Mutating a minibinder against a nuclear transport factor 2 family protein

The target was a nuclear transport factor 2 family protein from Myxococcia, or possibly one domain of it, and the binder was a helical protein of 91 residues.

Target sequence: MEMKNRIQDVASVRAVLDGYVKGSAGDVELLRSVFHPDATMNGYFSGHLGIGSPEPFFAEVAKLDASAPSEHYHAEIEAIEVIGDVATATLVETGFLASDFVDFFHLIRVDGEWKIISKTYYQAS

Starting binder sequence: GEELIKAAYDIIYEIEKAENQEEFKKARRAAYDKLYEVKMKIREMYRSGEIDEEEFEELLEEQQEATAEYFEIGDEGFEKIERLEEERRRR

Predicted starting complex, target first:
């Protein structure tokens, strides 16, 4: 049933985004696991355009302490849309990397698993 | 305003004193949180009318400069800790 499959797919995509949030708080192994190996991360960070690998982002997370997450970090999933084996999602993060962000995700199901294939973000003032 | 920015820099420079990963991560977390607290305070000062738009933009720029310094010190500190741990393993 298409509706039942979409409900399960939305739940699976939400679980990936929950993993992104938990991983971003300092669990770099978890964070890396929710991204596809060939994923891209794109946006302006402090005025500087980055287009490419999320590995620099993972490196910053690796410097955090997963056992003492920031008291200011908060994230909210504002939208998930799934069509077949692709999805979009929107996440709002506050108190992340000393800033606030709106993240636009694209996800894809590969071999039965949903992965983030791209993150394009806007850093708020 | 300047007191807020100075307080952030003081905490950021504490990172340089770390001699192991535990101290480094703890000091980075404190600076990370302080930088955001400073940003929140600057926003509150503007929202309440304590500062005007020009002062608001100037303080945000200073907070962004401190944030850039945080990342630079973090990279340098991370490399220092890696070298110290490698030296200990050789002994």
């Amino acid at each position: 049933m298409e509706m039942k499959n979409r409900i399960q797919d939305v739940a699976s995509v939400r679980a990936v985004l929950d993993g992104y949030v938990k991983g971003s708080a300092g669990d770099v192994e978890l964070l890396r696991s929710v991204f596809h190996p060939d994923a891209t991360m794109n946006g302006y960070f402090s005025g500087h355009l980055g287009i490419g690998s999320p590995e620099p982002f993972f490196a910053e997370v690796a410097k955090l302490d997963a056992s003492a997450p920031s008291e200011h970090y908060h994230a909210e999933i504002e939208a998930i849309e799934v069509i077949g084996d692709v999805a979009t999602a929107t996440l709002v993060e506050t108190g992340f990397l000393a800033s606030d962000f709106v993240d636009f995700f694209h996800l894809i199901r590969v071999d039965g698993e949903w992965k983030i294939i791209s993150k394009t973000y806007y850093q708020a003032s | 305003g300047e007191e807020l920015i100075k307080a952030a820099y003081d905490i950021i420079y504490e990172i340089e004193k770390a001699e192991n990963q535990e101290e480094f991560k703890k000091a980075r977390r404190a600076a990370y949180d302080k930088l955001y607290e400073v940003k929140m305070k600057i926003r509150e000062m503007y929202r309440s009318g304590e500062i005007d738009e020009e002062e608001f933009e100037e303080l945000l720029e200073e907070q962004q400069e401190a944030t850039a310094e945080y990342f630079e010190i973090g990279d340098e500190g991370f490399e220092k800790i890696e070298r110290l741990e490698e030296e200990r393993r050789r002994r």

The site on the target included helical residues E60 and K63, a loop running from L64 to H72, strand residue F45, the stretch from G95 to D100, and the C-terminal tail ending at S125. The binder met it with its second and third helices. All structures and binding changes described here were computed, not measured. Each variant was made from the best design so far, called the parent sequence, and compared with it.

1. The K25S/Q63N variant was predicted to bind more weakly than the parent sequence. On the binder's second helix, K25 had lain against target K63, L64 and D65, and on its third, Q63 had grazed target A98. Neither shorter replacement kept a lasting contact, and binder R28 lost its salt bridge to target E60. The cost could not be assigned to either mutation alone, and both were dropped.

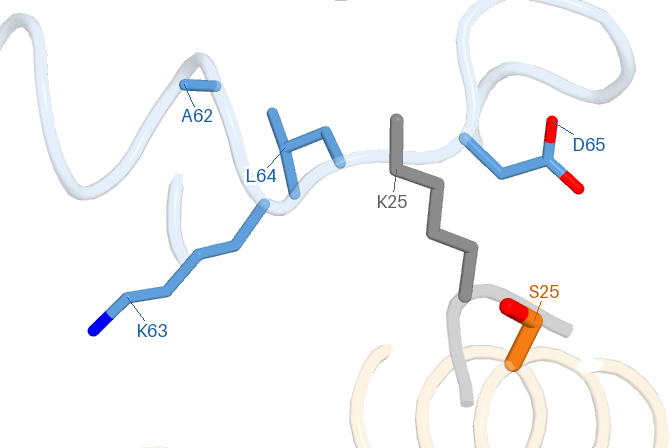
K25S beside target A62, K63, L64 and D65, with the old side chain in gray, the new one in orange and target residues in blue. Each close-up shows one of several predicted models, with close polar atoms joined by dashes; a bond that most other predictions lack is treated as absent in the text.

2. Relative to the parent sequence, L60F made a poorer binder in the model. Binder L60, on the third helix, had only brushed target S125, whereas phenylalanine rested against it. The added contact did not explain the decline, though a polar chain end may offer little to a large aromatic ring. Leucine stayed.

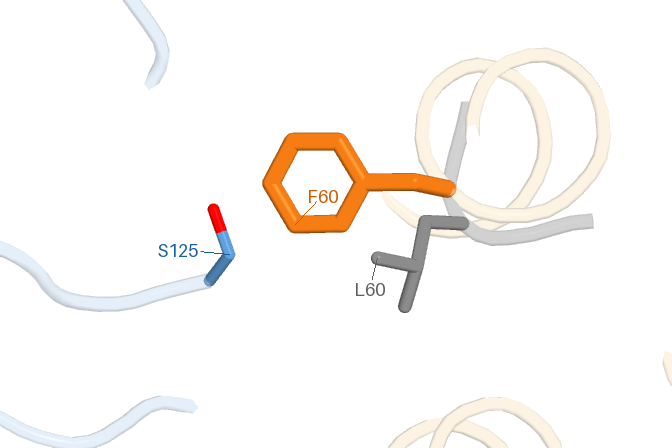
L60F beside target S125.

3. R29Q was expected to leave the binder holding the target less tightly. From the second helix, R29 had hydrogen bonded to the backbone of target A68. Glutamine made only glancing contacts along that loop, with L64, D65, A68, P69 and S70. Arginine's reach and its ability to donate to a backbone carbonyl probably mattered, and it was retained.

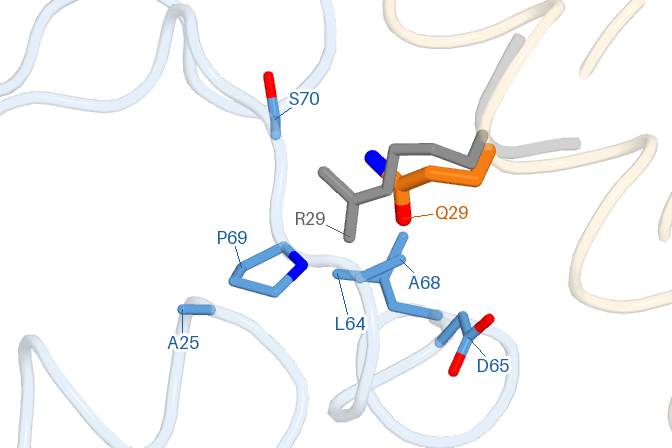
R29Q with target L64, D65, A68, P69 and S70.

4. As for T67L/A68Q, the binder ended up with better predicted binding. On the third helix, T67 had scarcely reached target A98, but leucine settled against both A98 and F45. Binder Q68 lightly touched target F45 and S46, where alanine had made no lasting contact. Binder Q63 also gained a hydrogen bond to the backbone of target A98, while binder L35 lost contact with that residue. Fuller coverage of this nonpolar patch was a plausible cause, although the two mutations were not separated. This variant became the parent sequence.

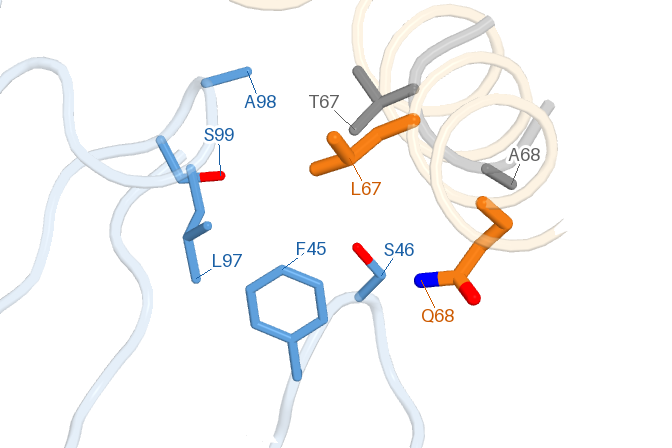
T67L/A68Q with target F45, S46, L97, A98 and S99.

5. By the model's reckoning, Y36I was a far weaker binder than the parent sequence. Binder Y36, in the second helix, had lain against target H72, G95, A98, S99 and D100 and hydrogen bonded to D100. With isoleucine, the binder could not be placed reliably on the target. A short, branched side chain offers neither a flat ring nor a hydroxyl, which suggested that tyrosine had served as an anchor. The mutation was discarded.

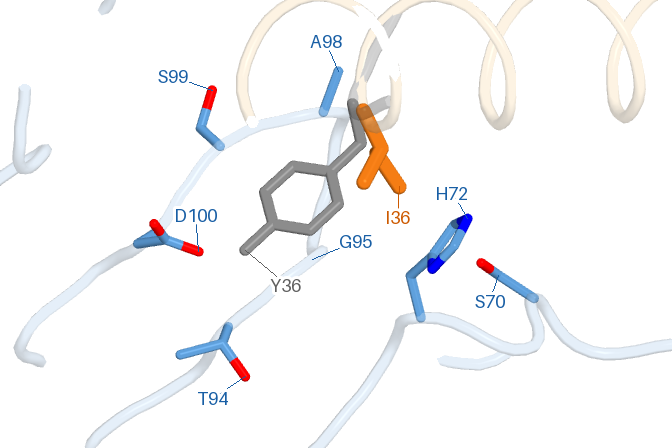
Y36I laid onto the earlier design's pose, with target H72, G95, A98, S99 and D100.

6. The computed binding of the K39M variant was on par with that of the parent sequence. Binder K39, on the second helix, had hydrogen bonded to the backbone of target A124 and leaned on S125. Methionine, which cannot donate such a bond, lay against target S99 instead. Meanwhile, binder Q64 gained hydrogen bonds to target S46 and Q123, and binder Q68 gained one to S46. Gains and losses may have cancelled, and the parent sequence stood.

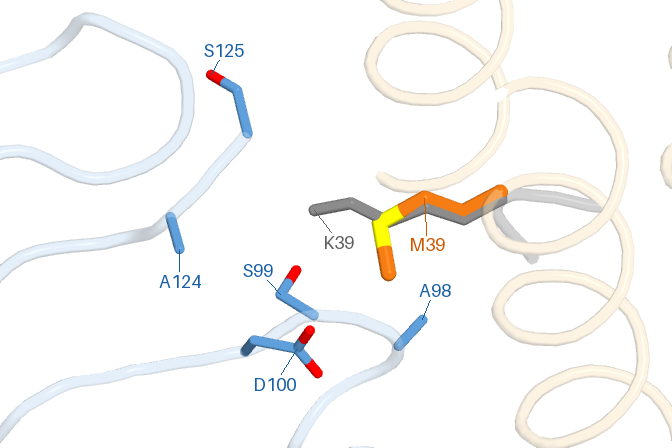
K39M with target S99, D100, A124 and S125.

7. Compared with the parent sequence, K25D gave a roughly equivalent binder in the prediction. Aspartate gave up the lysine's contacts with target K63, L64 and D65, and binder F24 lost touch with target K63. Binder R28 lost its salt bridge to target E60, but also moved clear of the positive charge of target K63 and hydrogen bonded to its backbone. The lysine's contacts thus looked dispensable, so their loss might not have explained the K25S/Q63N result. K25D was not adopted.

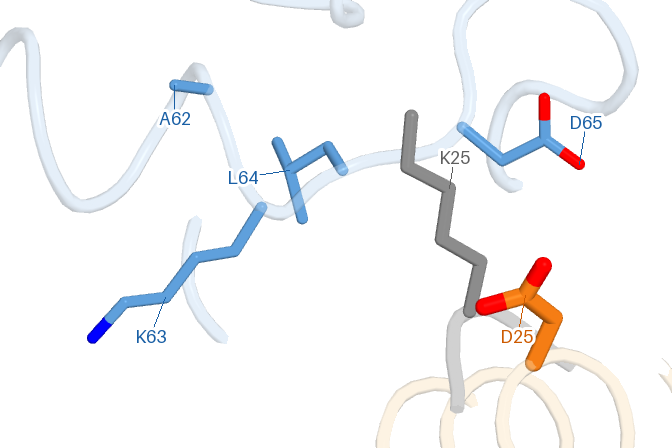
K25D beside target A62, K63, L64 and D65.

8. K25W/F71N was predicted to leave the binder bound much less tightly. Binder K25 had lain along target K63 to D65, and binder F71, on the third helix, had covered target F45 and E60. The model found no trustworthy arrangement for the new complex. Tryptophan may have crowded the loop, or the small, polar asparagine may have been a poor substitute for the ring. Neither was kept.

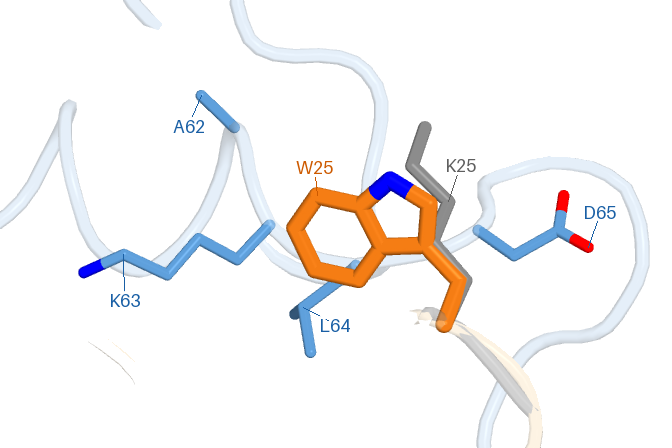
K25W laid onto the earlier design's pose, with target A62, K63, L64 and D65.

9. With E37Y/M40A, the binder ended up binding far worse in the model. Both binder residues had rested against target H72 from the second helix, and E37 had also hydrogen bonded to it, despite lying near the like charge of target E71. The variant could not be positioned with confidence. Changing two of the histidine's partners at once probably undid this part of the interface, though their shares were unknown. Both original residues remained.

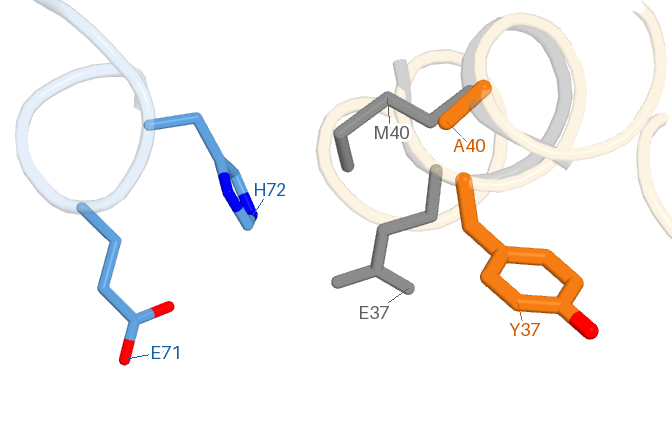
E37Y/M40A with target E71 and H72.

10. The model rated M40N/F71K about as good a binder as the parent sequence. Binder N40 lacked methionine's contact with target H72, and binder K71 lay against target E60 but no longer F45. Binder F24, R28 and L67 also lost interactions with target K63, E60 and A98, respectively. The contacts did not explain why so many losses were tolerated, although a long, positive side chain may suit the acidic E60. The result hinted that E37Y had been the costlier half of the previous variant. The parent sequence was unchanged.

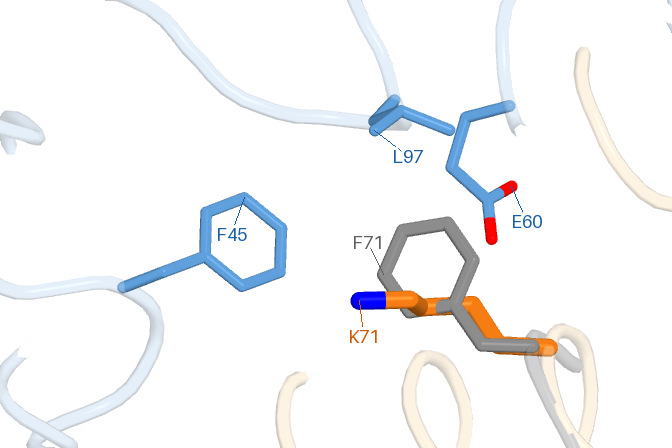
F71K with target F45, E60 and L97.

11. For the L67F/Y70N variant, predicted binding was weaker than that of the parent sequence. On the third helix, F67 met target F45 and A98 just as leucine had, while N70 lost the tyrosine's slight contact with target L64. Binder Y32 exchanged its contact with target S70 and its hydrogen bond to the L97 backbone for a hydrogen bond to E60. Binder R28 lost its packing against target K63, and binder Q64 bonded to target S46. The mutations may have unsettled the neighbouring second helix, and they were dropped.

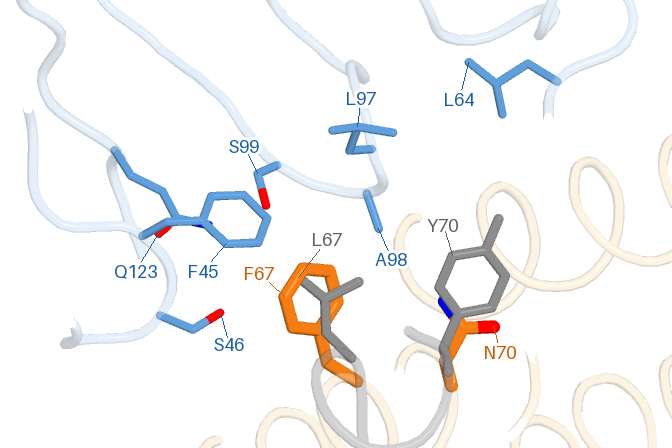
L67F/Y70N with target F45, S46, L64, L97 and A98.

12. Relative to the parent sequence, Y32Q/D33N was computed to make a better binder. On the second helix, Q32 kept the tyrosine's hydrogen bond to the backbone of target L97 and nestled against L97 and A98, giving up L64, S70 and F96. Binder N33, like the aspartate, hydrogen bonded to target S70 and touched H72. Elsewhere, binder Q63 and L67 lost interactions with target A98, and binder R28 lost its packing against target K63. The contacts alone did not account for the gain, but removing a negative charge near target E71 may have helped. Both mutations entered the parent sequence.

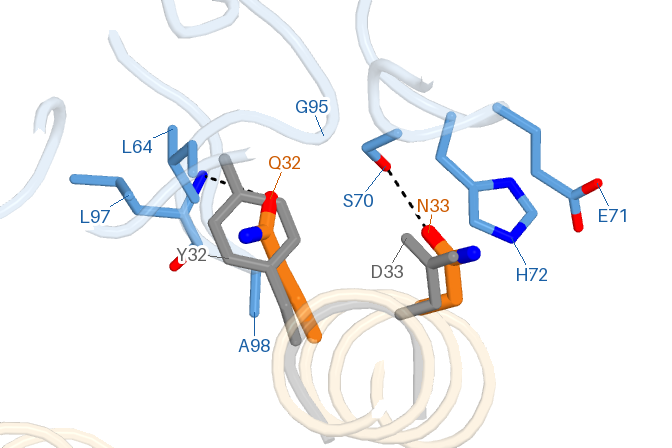
Y32Q/D33N with target L64, S70, E71, H72, L97 and A98.

13. F71T was expected to leave the binder far less tightly bound. Binder F71 had covered target F45 and E60, whereas threonine only skimmed E60. Binder K25 and Q32 lost their hydrogen bonds to the backbones of target L64 and L97, although binder R29 gained contact with target P69. Taken with the asparagine and lysine variants, this suggested that position 71 needed a side chain large or long enough to reach the target, not necessarily an aromatic one. Phenylalanine stayed.

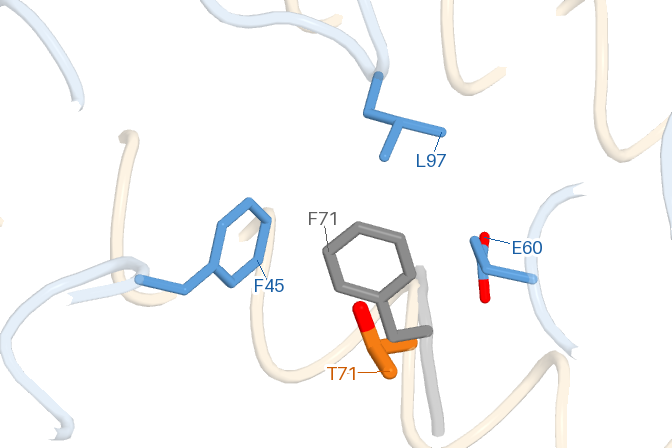
F71T with target F45, E60 and L97.

14. As for R28N, the binder came out binding better in the prediction. From the second helix, R28 had formed a salt bridge with target E60 while sitting close to the positive charge of target K63. The neutral asparagine hydrogen bonded to the K63 backbone instead. Relief of repulsion, together with this bond, may have outweighed the lost salt bridge. The gain came even though binder Q32, K39 and L60 lost interactions with target L97, A124 and S125, respectively. R28N joined the parent sequence.

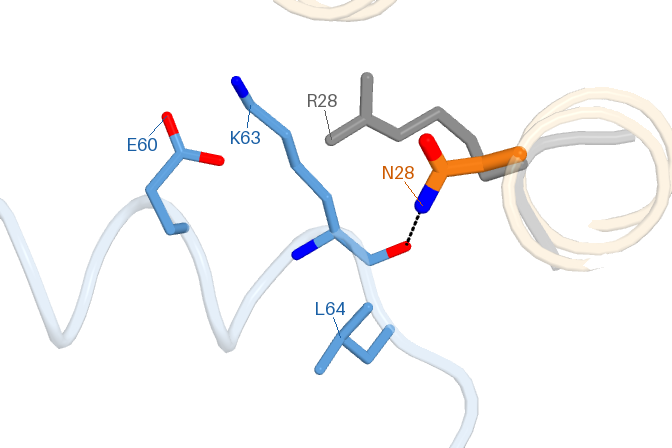
R28N with target E60, K63 and L64.

15. By the model's estimate, E62Q bound about as well as the parent sequence. Neither residue at this third-helix position made lasting contact with the target, which probably explained why removing the charge mattered little. Binder K39 regained its hydrogen bond to the backbone of target A124, without evident benefit. The mutation was not carried forward.

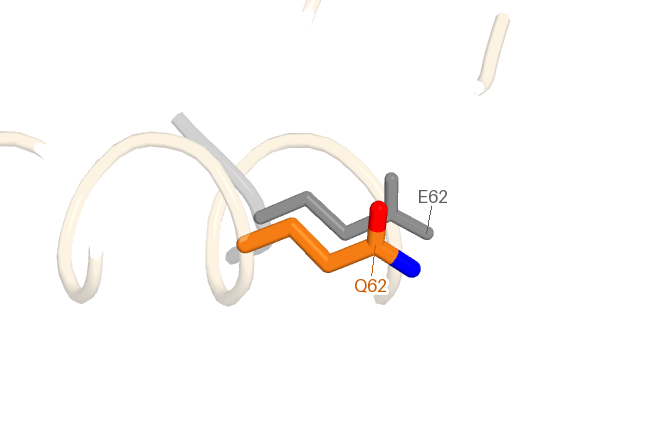
E62Q, with no target residue close enough to be drawn.

16. The Q64I/L67K variant had predicted binding level with that of the parent sequence. On the third helix, I64 grazed target S125 just as glutamine had. Binder L67 had by now only faint contacts with target L97 to S99 and Q123, whereas lysine lay against A98 and hydrogen bonded to S99. Binder L35 regained contact with target A98, and binder K39 gained a salt bridge to target D100 and a hydrogen bond to the S125 backbone. Such polar bonds may merely have replaced bonds to water. Neither mutation was adopted.

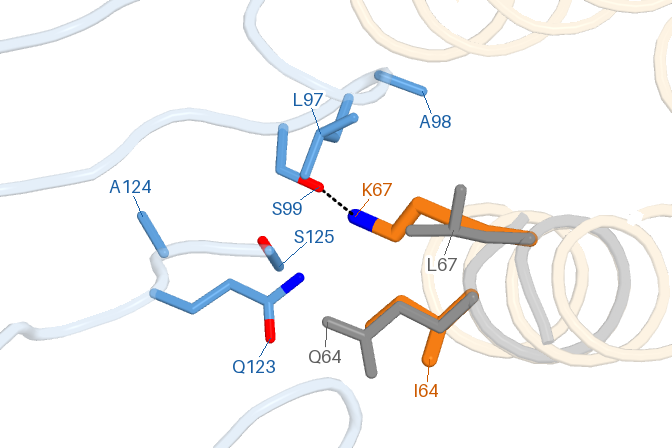
Q64I/L67K with target L97, A98, S99, Q123, A124 and S125.

17. E16R/E86A was modelled as leaving the binder just about as tightly bound. Binder positions 16, on the first helix, and 86, on the third, had no persistent contact with the target before or after. Their charges seemed too remote to matter, and the parent sequence was kept.

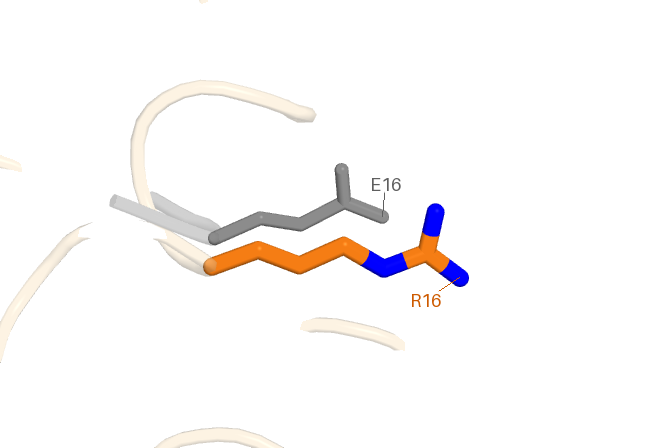
E16R, with no target residue close enough to be drawn.

The best design was variant 14, which carried R28N/Y32Q/D33N/T67L/A68Q. It was predicted to bind far better than the starting design, with a confidently modelled interface.

Final binder sequence: GEELIKAAYDIIYEIEKAENQEEFKKANRAAQNKLYEVKMKIREMYRSGEIDEEEFEELLEEQQEALQEYFEIGDEGFEKIERLEEERRRR

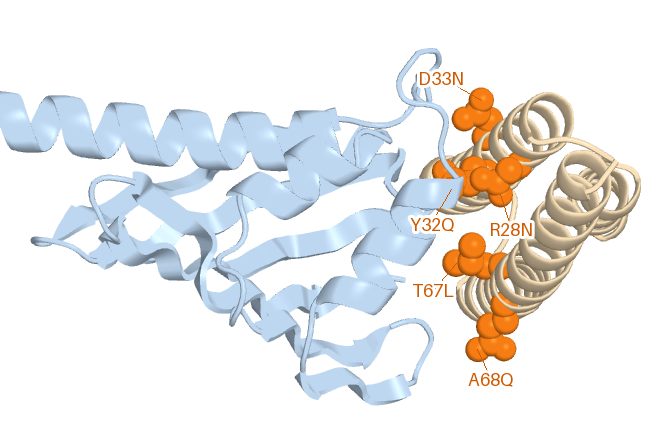
The whole final complex, with the target in pale blue, the binder in pale orange and the side chains that differ from the start as orange spheres.

The predictions favored an interface carried mainly by the binder's second helix. They favored tyrosine at binder position 36, lying between target H72 and A98 and bonding to D100, and arginine at 29, reaching the target's loop backbone. Binder E37 and M40 flanked target H72, with the glutamate looking the more important. Neutral amides were preferred at binder position 28, beside target K63, and as a pair at 32 and 33, beside target L97 and S70. Binder R43 and D75 formed salt bridges to target D100 and K63 in both the starting and final designs, but were never varied.

On the third helix, the predictions favored leucine at 67 together with glutamine at 68, and a substantial side chain at 71: phenylalanine against target F45 and E60, or perhaps lysine. They argued against short residues at 71, against isoleucine at 36, and against phenylalanine at 60 beside the target's tail. Like charges facing the target appeared worth removing where a hydrogen bond could be kept or made, whereas extra polar bonds near the tail and charge changes away from the site brought no predicted benefit.